# Side-chain substitutions in a minibinder for a bacterial PurE domain-containing protein

The target is a bacterial PurE domain-containing protein.

Target sequence: MEVVIAGAGGAAHLPGMISALTSVPVIGVPIETKTLKGLDSLLSIVQMPAGIPVPTVAIGKPGAINAALAAISILGNKYPEIEKKLENFRIKQTKSIKKIPINEQ

Starting binder sequence: DGKRRIRVIFLMPKDDVAGREQLMAIITTKFRVLGLKRLEEVLAAIEADAKILETPNALYTYDDNDIATVTVTSSPEDNN

A model of the two together, with the target as the first chain:
């Protein structure tokens, strides 16, 4: 099973067109634009015709990072070795976060 | 075979640096999670708008339709 990450800038409909042509999951990444900061990109991806869903992440770099993680998570459902690598990554990320005291103001 | 690939397809507006940075973030995240090597070569090719780059872990192409395609192999043992 393949996973596709497809970006769209402005009113580009590429992620939706790919999703319509394949049963492979397509993750849409709205590309940040100068004029509308990516809102036009986001709307062009999420407003697909009925029956063509494109899971979509946040605009910008954080969304792009999460798209990669989501794609790896999907592959991990089929491939235990990939699932282990993703789990190890998440464990390392969690251990790098300092504890926040509950009663601190 | 049992290999699966993540394909990244960008339709970038003219002069859009943000799309390139987001592609590089996607590639960086995948390489680091999967422990793949030669990340810097792939990022440099993307930054330079190279037409094609092949590494053990990635095939990067940029075709005549202004669509950048990156295919990343999920096998970590291809790190020669």
């Amino acid at each position: 099973m393949e996973v596709v990450i497809a970006g769209a800038g402005g009113a580009a409909h590429l992620p939706g067109m790919i999703s319509a042509l394949t049963s492979v999951p397509v993750i849409g990444v709205p590309i940040e634009t100068k004029t509308l900061k990516g809102l036009d990109s986001l709307l062009s991806i999420v407003q697909m015709p009925a029956g063509i869903p494109v899971p979509t992440v946040a605009i910008g770099k954080p969304g792009a990072i999460n798209a990669a993680l989501a794609a790896i998570s999907i592959l991990g459902n089929k491939y235990p070795e990939i699932e282990k690598k993703l789990e190890n990554f998440r464990i390392k990320q969690t251990k790098s976060i300092k504890k926040i005291p509950i009663n601190e103001q | 075979d049992g290999k699966r690939r993540i394909r990244v397809i960008f339709l970038m507006p003219k002069d859009d640096v943000a799309g390139r940075e987001q592609l590089m973030a996607i590639i960086t995240t995948k390489f680091r999670v999967l422990g793949l090597k030669r990340l810097e070569e792939v990022l440099a090719a993307i930054e330079a708008d190279a037409k094609i780059l092949e590494t053990p872990n990635a095939l990067y192409t940029y075709d005549d339709n202004d669509i950048a395609t990156v295919t990343v192999t999920s096998s970590p043992e291809d790190n020669n």

All structures and binding outcomes here are computed predictions, not laboratory measurements.

## The first strand and helix

How does Ile6Arg+Leu34Pro affect the thermodynamic favourability of binding?

It is predicted to go down, so the starting design remains the baseline, the best design so far. Binder Ile6, on the first strand, rests against target Ile5, Ala71 and Leu75, while binder Leu34, on the first helix, meets target Lys85. The variant has no reliable bound structure. Burying a charge or putting proline in a helix could each be responsible.

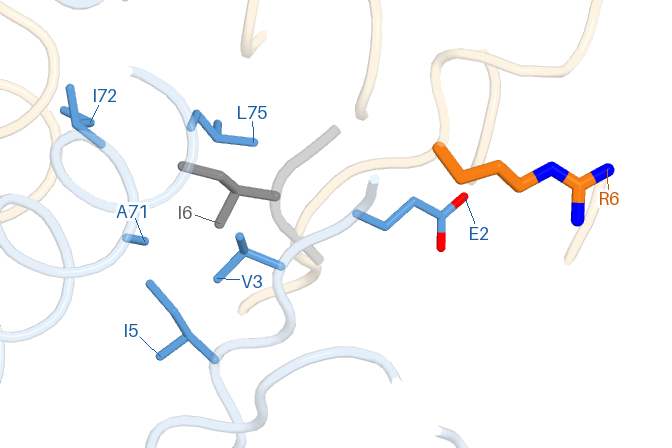
Ile6Arg is overlaid on the baseline pose near target Ile5, Ala71 and Leu75, with the old side chain gray, the new one orange and target residues blue. Each close-up shows one of several predicted models, with close polar atoms joined by dashes; the description keeps to bonds found in a majority of the models.

## The fourth strand

How does Ser74Leu compare with the baseline?

It is predicted to outperform it and is carried forward. Binder Ser74 only grazes target Ile82, and the leucine finds no consistent partner in this model. Binder Ile9 also loses its contact with target Leu14, so the contacts do not explain the gain.

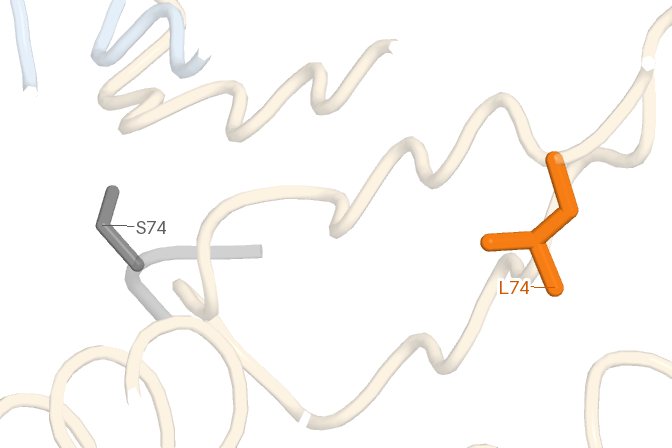
Ser74Leu is shown with the old binder overlaid on the new pose and no target residue near enough to draw.

## The helix face and the strand beside it

Would Ala25Met hurt the binder's grip on the target?

Yes, predicted binding weakens greatly. Binder Ala25 sits against target Lys61, and with methionine the binder cannot be placed confidently. The helix may lie too close to the target here to admit a long side chain.

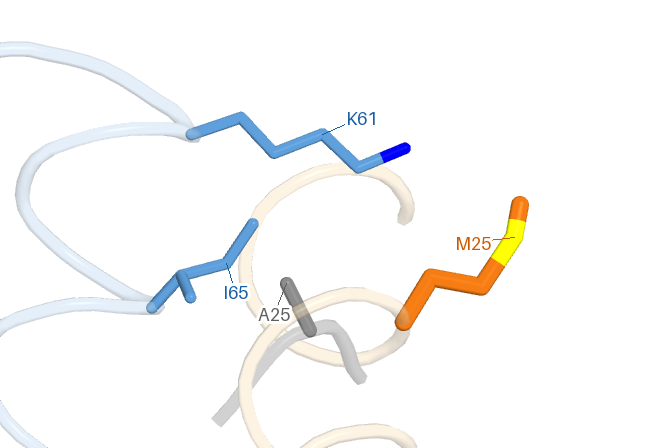
Ala25Met is overlaid on the baseline pose beside target Lys61 and Ile65.

Is Ile26Gly a gain-of-affinity substitution?

No, predicted affinity falls sharply. Binder Ile26 bridges target Ile5, on a strand, and target Ala64, on a helix. The variant yields no dependable pose, plausibly because glycine removes this nonpolar bridge and makes the binder's helix more flexible.

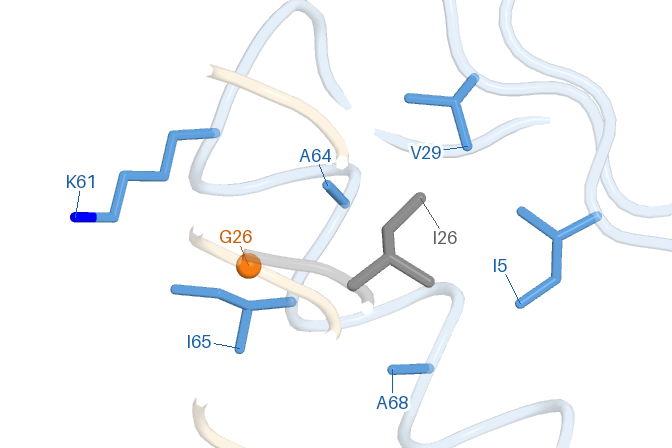
Ile26Gly is shown among target Ile5, Val29, Ala64 and Ala68.

Does Gln22Arg make a better, worse or equivalent binder?

A far worse one is predicted. Binder Gln22 hydrogen-bonds to the backbone of target Pro30 and Glu32 and lies against target Gly60 and Ala64. The variant's placement is uncertain. Arginine is longer and charged, and it lacks glutamine's acceptor oxygen, so it probably cannot reproduce that fit.

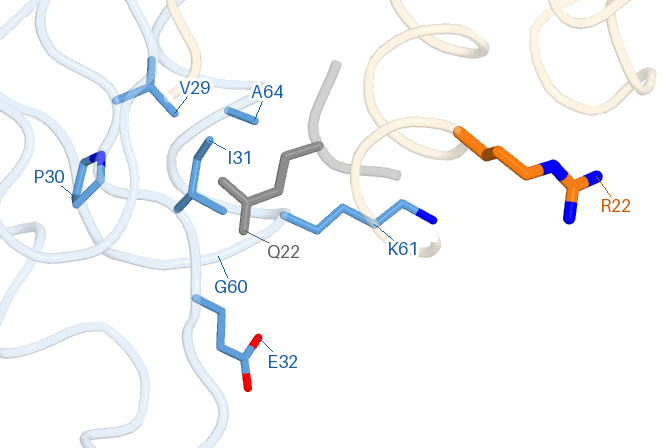
Gln22Arg is overlaid on the baseline pose near target Pro30, Glu32, Gly60 and Ala64.

Is Leu34Arg worth making?

Probably not, as binding is predicted to fall steeply. In the current baseline, binder Leu34 touches target Ile72, and its backbone hydrogen-bonds to target Lys85. No convincing complex emerges with arginine, whose positive charge may sit poorly between a nonpolar side chain and a lysine.

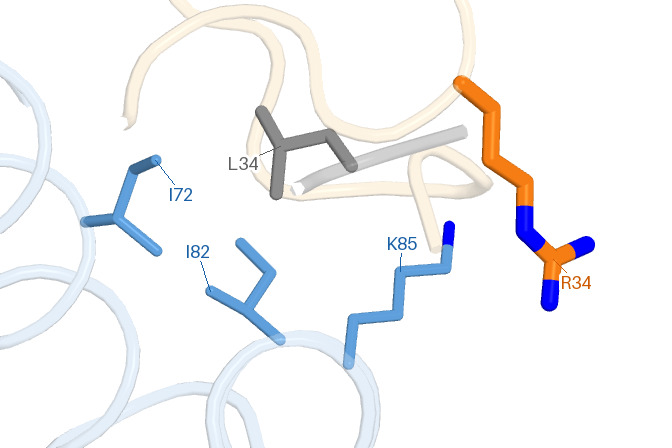
Leu34Arg is overlaid on the baseline pose near target Ile72, Ile82 and Lys85.

What does Arg4Asn+Val8Arg do to the favourability of binding?

It is predicted to go down a long way. Binder Arg4 leans on target Tyr79 and forms a salt bridge with target Glu81, while binder Val8 covers target Ile5. The variant cannot be positioned reliably. Losing the charge pair, forcing arginine against a nonpolar surface, or both could explain this.

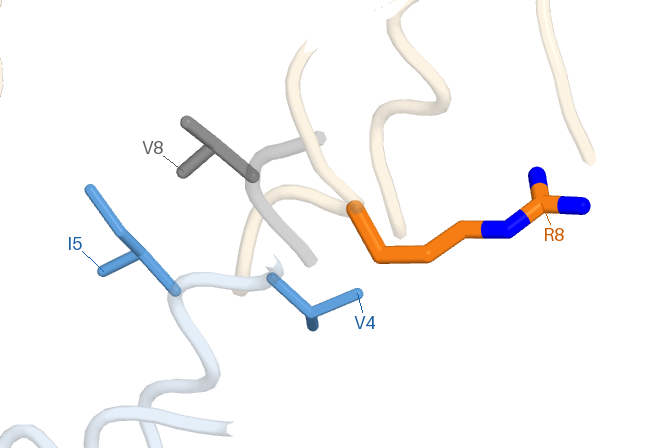
Val8Arg is overlaid on the baseline pose beside target Val4 and Ile5.

How does Leu34Trp fare against the baseline?

It is predicted to underperform by a wide margin. Leucine's contacts with target Ile72 and Lys85 give way to an uncertain pose. Tryptophan is also hydrophobic, which suggests that size and shape matter here too.

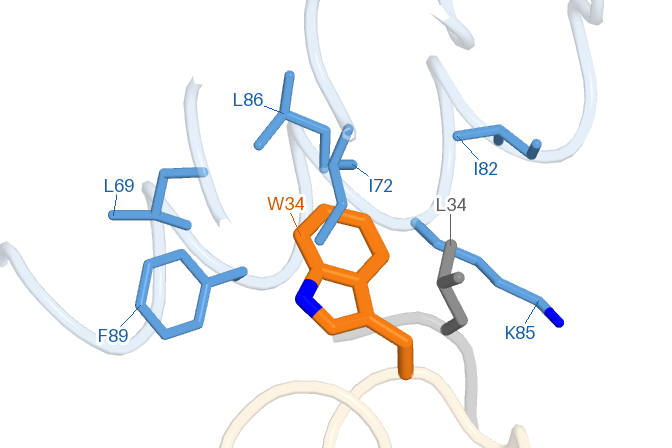
Leu34Trp is shown among target Ile72, Lys85, Leu86 and Phe89.

Would Leu34Val loosen the binder's hold?

Yes, modelled binding is much weaker, with no trustworthy pose. Valine may be too short to replace leucine against target Ile72, and its branching near the backbone suits helices less well. With charged, larger and smaller replacements all faring badly, the site appears to prefer leucine's shape.

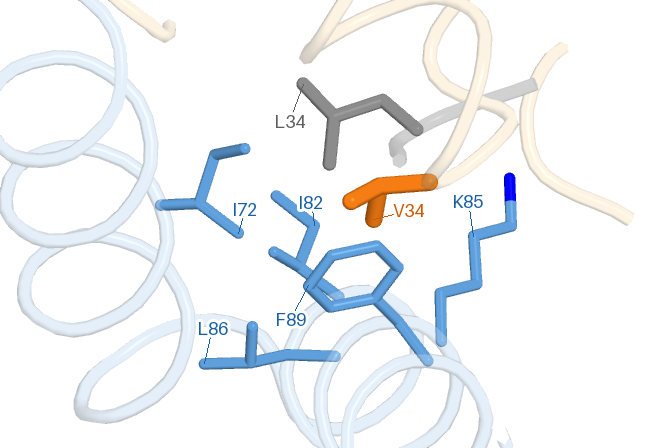
Leu34Val is shown near target Ile72, Ile82 and Lys85.

## Around the target's Ile31 loop

Does Phe10Met raise affinity?

No, predicted affinity is about unchanged, and phenylalanine stays. Binder Phe10 contacts target Gly7, Val29 and Ile31, and methionine keeps all but Val29. Elsewhere, binder Lys30 gains packing against target Ala68 and Ile72, while binder Arg5 loses its backbone hydrogen bond to target Val3 and binder Arg7 its salt bridge to target Glu2. These shifts may roughly cancel.

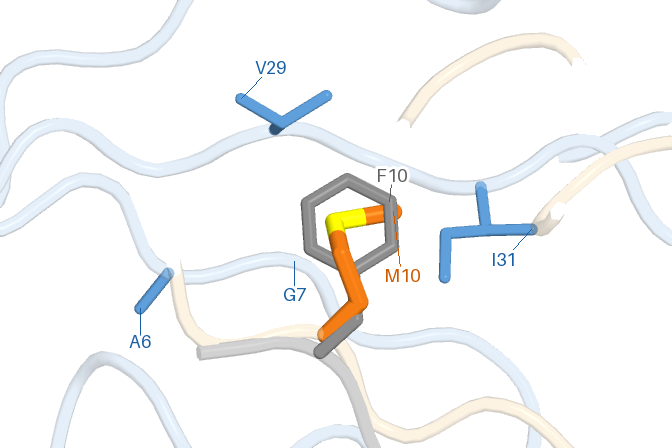
Phe10Met is shown beside target Gly7, Val29 and Ile31.

Is the Asp16Asn binder better, worse or equivalent?

It is predicted to be better and becomes the baseline. Binder Asp16, in a loop, only brushes target Ile31, whereas asparagine hydrogen-bonds to the backbone of target Glu32. The amide can donate a hydrogen bond that aspartate cannot, and removing a negative charge near a glutamate may also help.

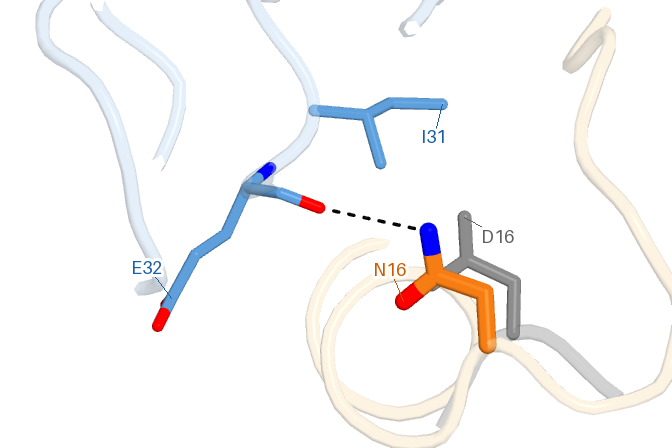
Asp16Asn is shown beside target Ile31 and Glu32.

## Along the paired strands and neighbouring helices

Is Ile6Tyr+Ile26Lys worth adopting?

Probably not, since a large loss of binding is predicted. Both binder isoleucines touch target Ile5, with Ile6 also reaching target Ala71 and Leu75, and Ile26 target Ala64. The variant finds no clear binding position. A bulky ring or a buried charge could disrupt this nonpolar cluster, but the trial cannot separate them.

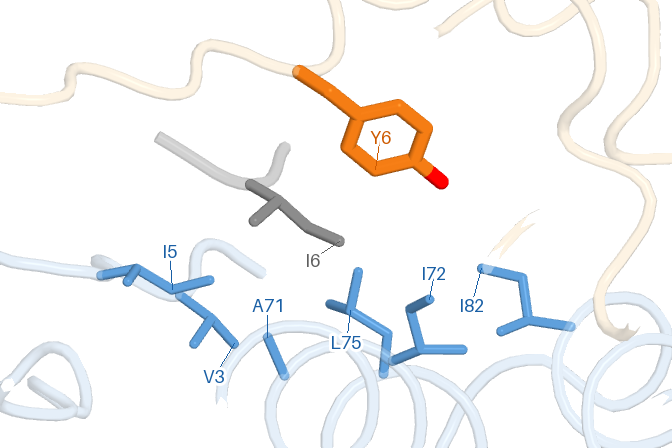
Ile6Tyr is overlaid on the baseline pose near target Ile5, Ala71 and Leu75.

How does the favourability of binding respond to Leu11Ser+Lys30Leu?

It is predicted to go up greatly, and both substitutions join the baseline. Binder Ser11 keeps the backbone hydrogen bond that leucine makes with target Gly7 and adds contact with target Leu14. Binder Leu30 settles against target Ala68 and Ile72, which lysine only skims. Leucine plausibly suits that nonpolar patch, and serine may fit the strand more easily, but neither can be credited alone.

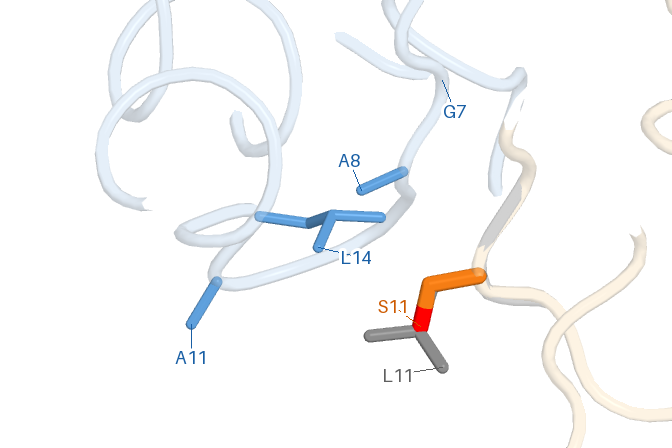
Leu11Ser is shown near target Gly7, Ala8, Ala11 and Leu14.

How does Val33Ile measure up to the baseline?

It is predicted to roughly match it and is not kept. Binder Val33 contacts target Ile72, Leu86 and Phe89, and isoleucine trades target Leu86 for Leu69 and Lys85. The extra carbon seems to redistribute the packing without improving it.

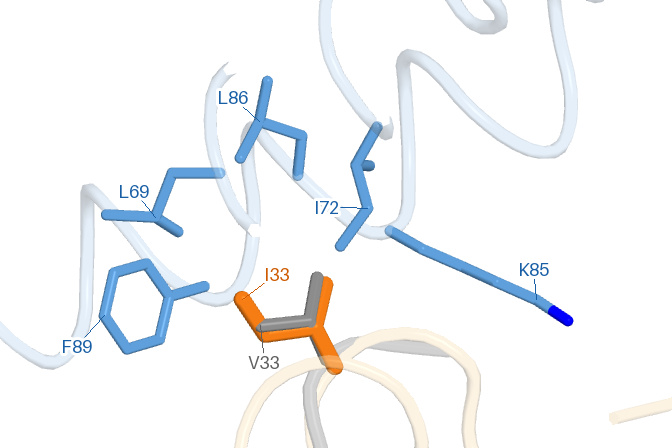
Val33Ile is shown among target Leu69, Ile72, Lys85, Leu86 and Phe89.

Would Arg4Tyr+Arg5Lys weaken the binder's grip?

No, binding is expected to hold steady, and the baseline stands. At binder position 4, tyrosine retains contact with target Tyr79 and Ile82 and exchanges the salt bridge to target Glu81 for packing against target Leu75, perhaps an even trade. Binder Lys5, like arginine, touches target Glu2 and pairs through its backbone with target Met1 and Val3.

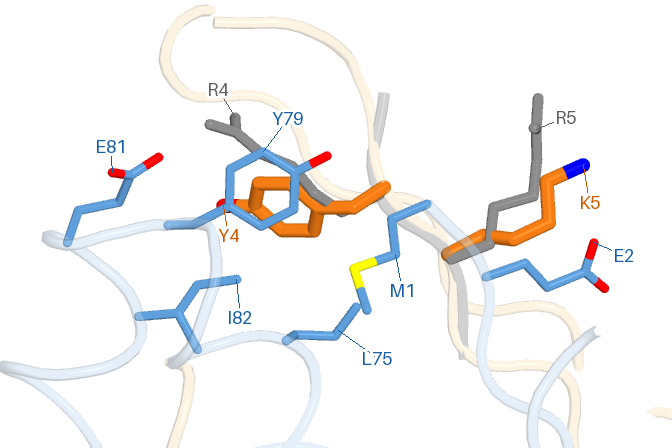
Arg4Tyr+Arg5Lys is shown near target Glu2, Leu75, Tyr79, Glu81 and Ile82.

Does Leu30Ile bring a gain in affinity?

No, computed affinity is about the same, so binder Leu30 stays. Isoleucine keeps the contact with target Ala68 but loses the one with target Ile72. Either nonpolar side chain appears adequate here.

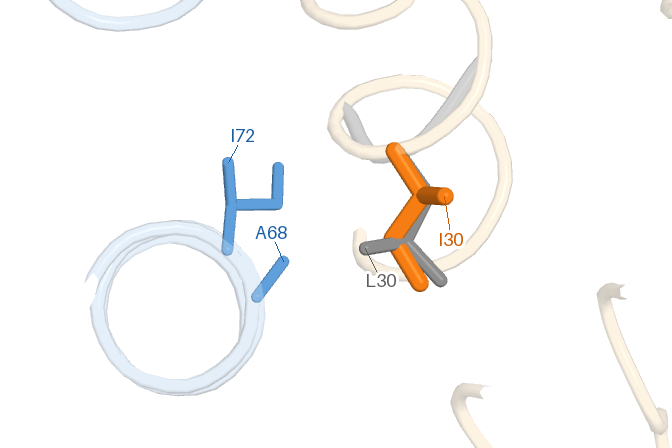
Leu30Ile is shown beside target Ala68 and Ile72.

Does Arg5Lys+Phe10Trp leave the binder better, worse or equivalent?

It is predicted to be about equivalent, and neither substitution is kept. Binder Lys5 again preserves arginine's contacts, and binder Trp10 meets target Gly7, Val29 and Ile31 as phenylalanine does. Binder Ile9 picks up target Val4, while binder Ser11 loses target Leu14. Both substituted positions seem to tolerate similar chemistry.

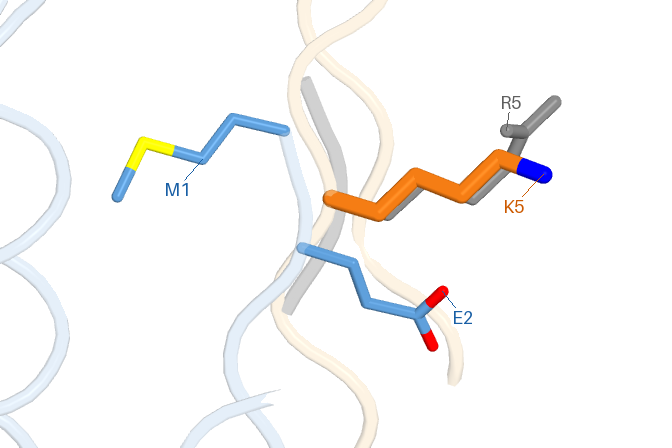
Arg5Lys is shown beside target Met1 and Glu2.

## The helix surface and the binder's tail

Is Met24Lys+Asn79Asp worth it?

Probably, yes. A gain in binding is predicted, and both are carried forward. Binder position 24 has no lasting target contact before or after. Binder Asn79 lightly touches target Glu81 and Lys85, whereas Asp79 rests against that glutamate. Two neighbouring acids are no obvious advantage, so the contacts leave the gain unexplained, and either substitution could be its source.

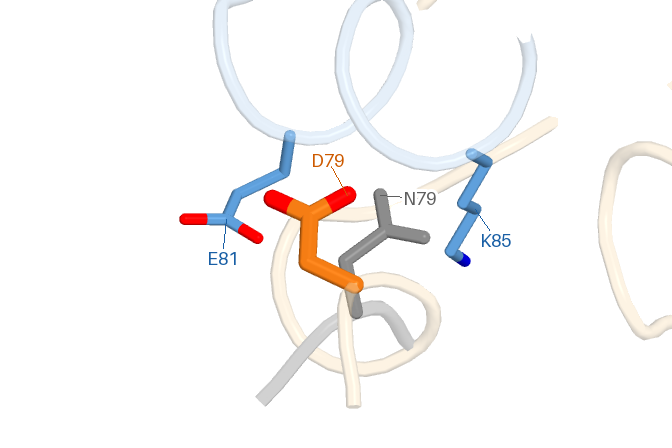
Asn79Asp is shown near target Glu81 and Lys85.

## The whole interface

The best design combines Leu11Ser+Asp16Asn+Met24Lys+Lys30Leu+Ser74Leu+Asn79Asp. It has a confidently modelled interface and is predicted to bind far better than the start.

Final binder sequence: DGKRRIRVIFSMPKDNVAGREQLKAIITTLFRVLGLKRLEEVLAAIEADAKILETPNALYTYDDNDIATVTVTLSPEDDN

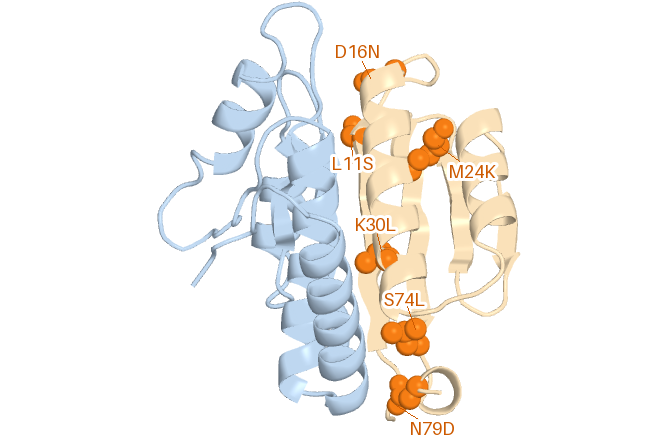
The final complex shows the target in pale blue and the binder in pale orange, with side chains that differ from the start as orange spheres.

The predictions favour a binder strand whose backbone, at positions 3, 5, 7, 9 and 11, pairs with target Met1, Val3, Ile5 and Gly7. Nonpolar binder Ile6, Val8 and Ile26 surround target Ile5. Along the binder's helix, the models favour glutamine at 22 to bond with the target backbone, a small residue at 25, branched nonpolar residues at 30 and 33, and leucine at 34. At the margins they favour asparagine over aspartate at 16 and leucine at 74, which touches target Ile82 in the final model. Binder Ser11, Lys24 and Asp79 are supported only as parts of paired substitutions.

There is predicted latitude at binder position 10 for large nonpolar side chains, at 4 for arginine or tyrosine, and at 5 for arginine or lysine. The predictions argue against putting charges into the nonpolar cluster, stripping the side chain from position 26, lengthening those at 22 or 25, and replacing Leu34.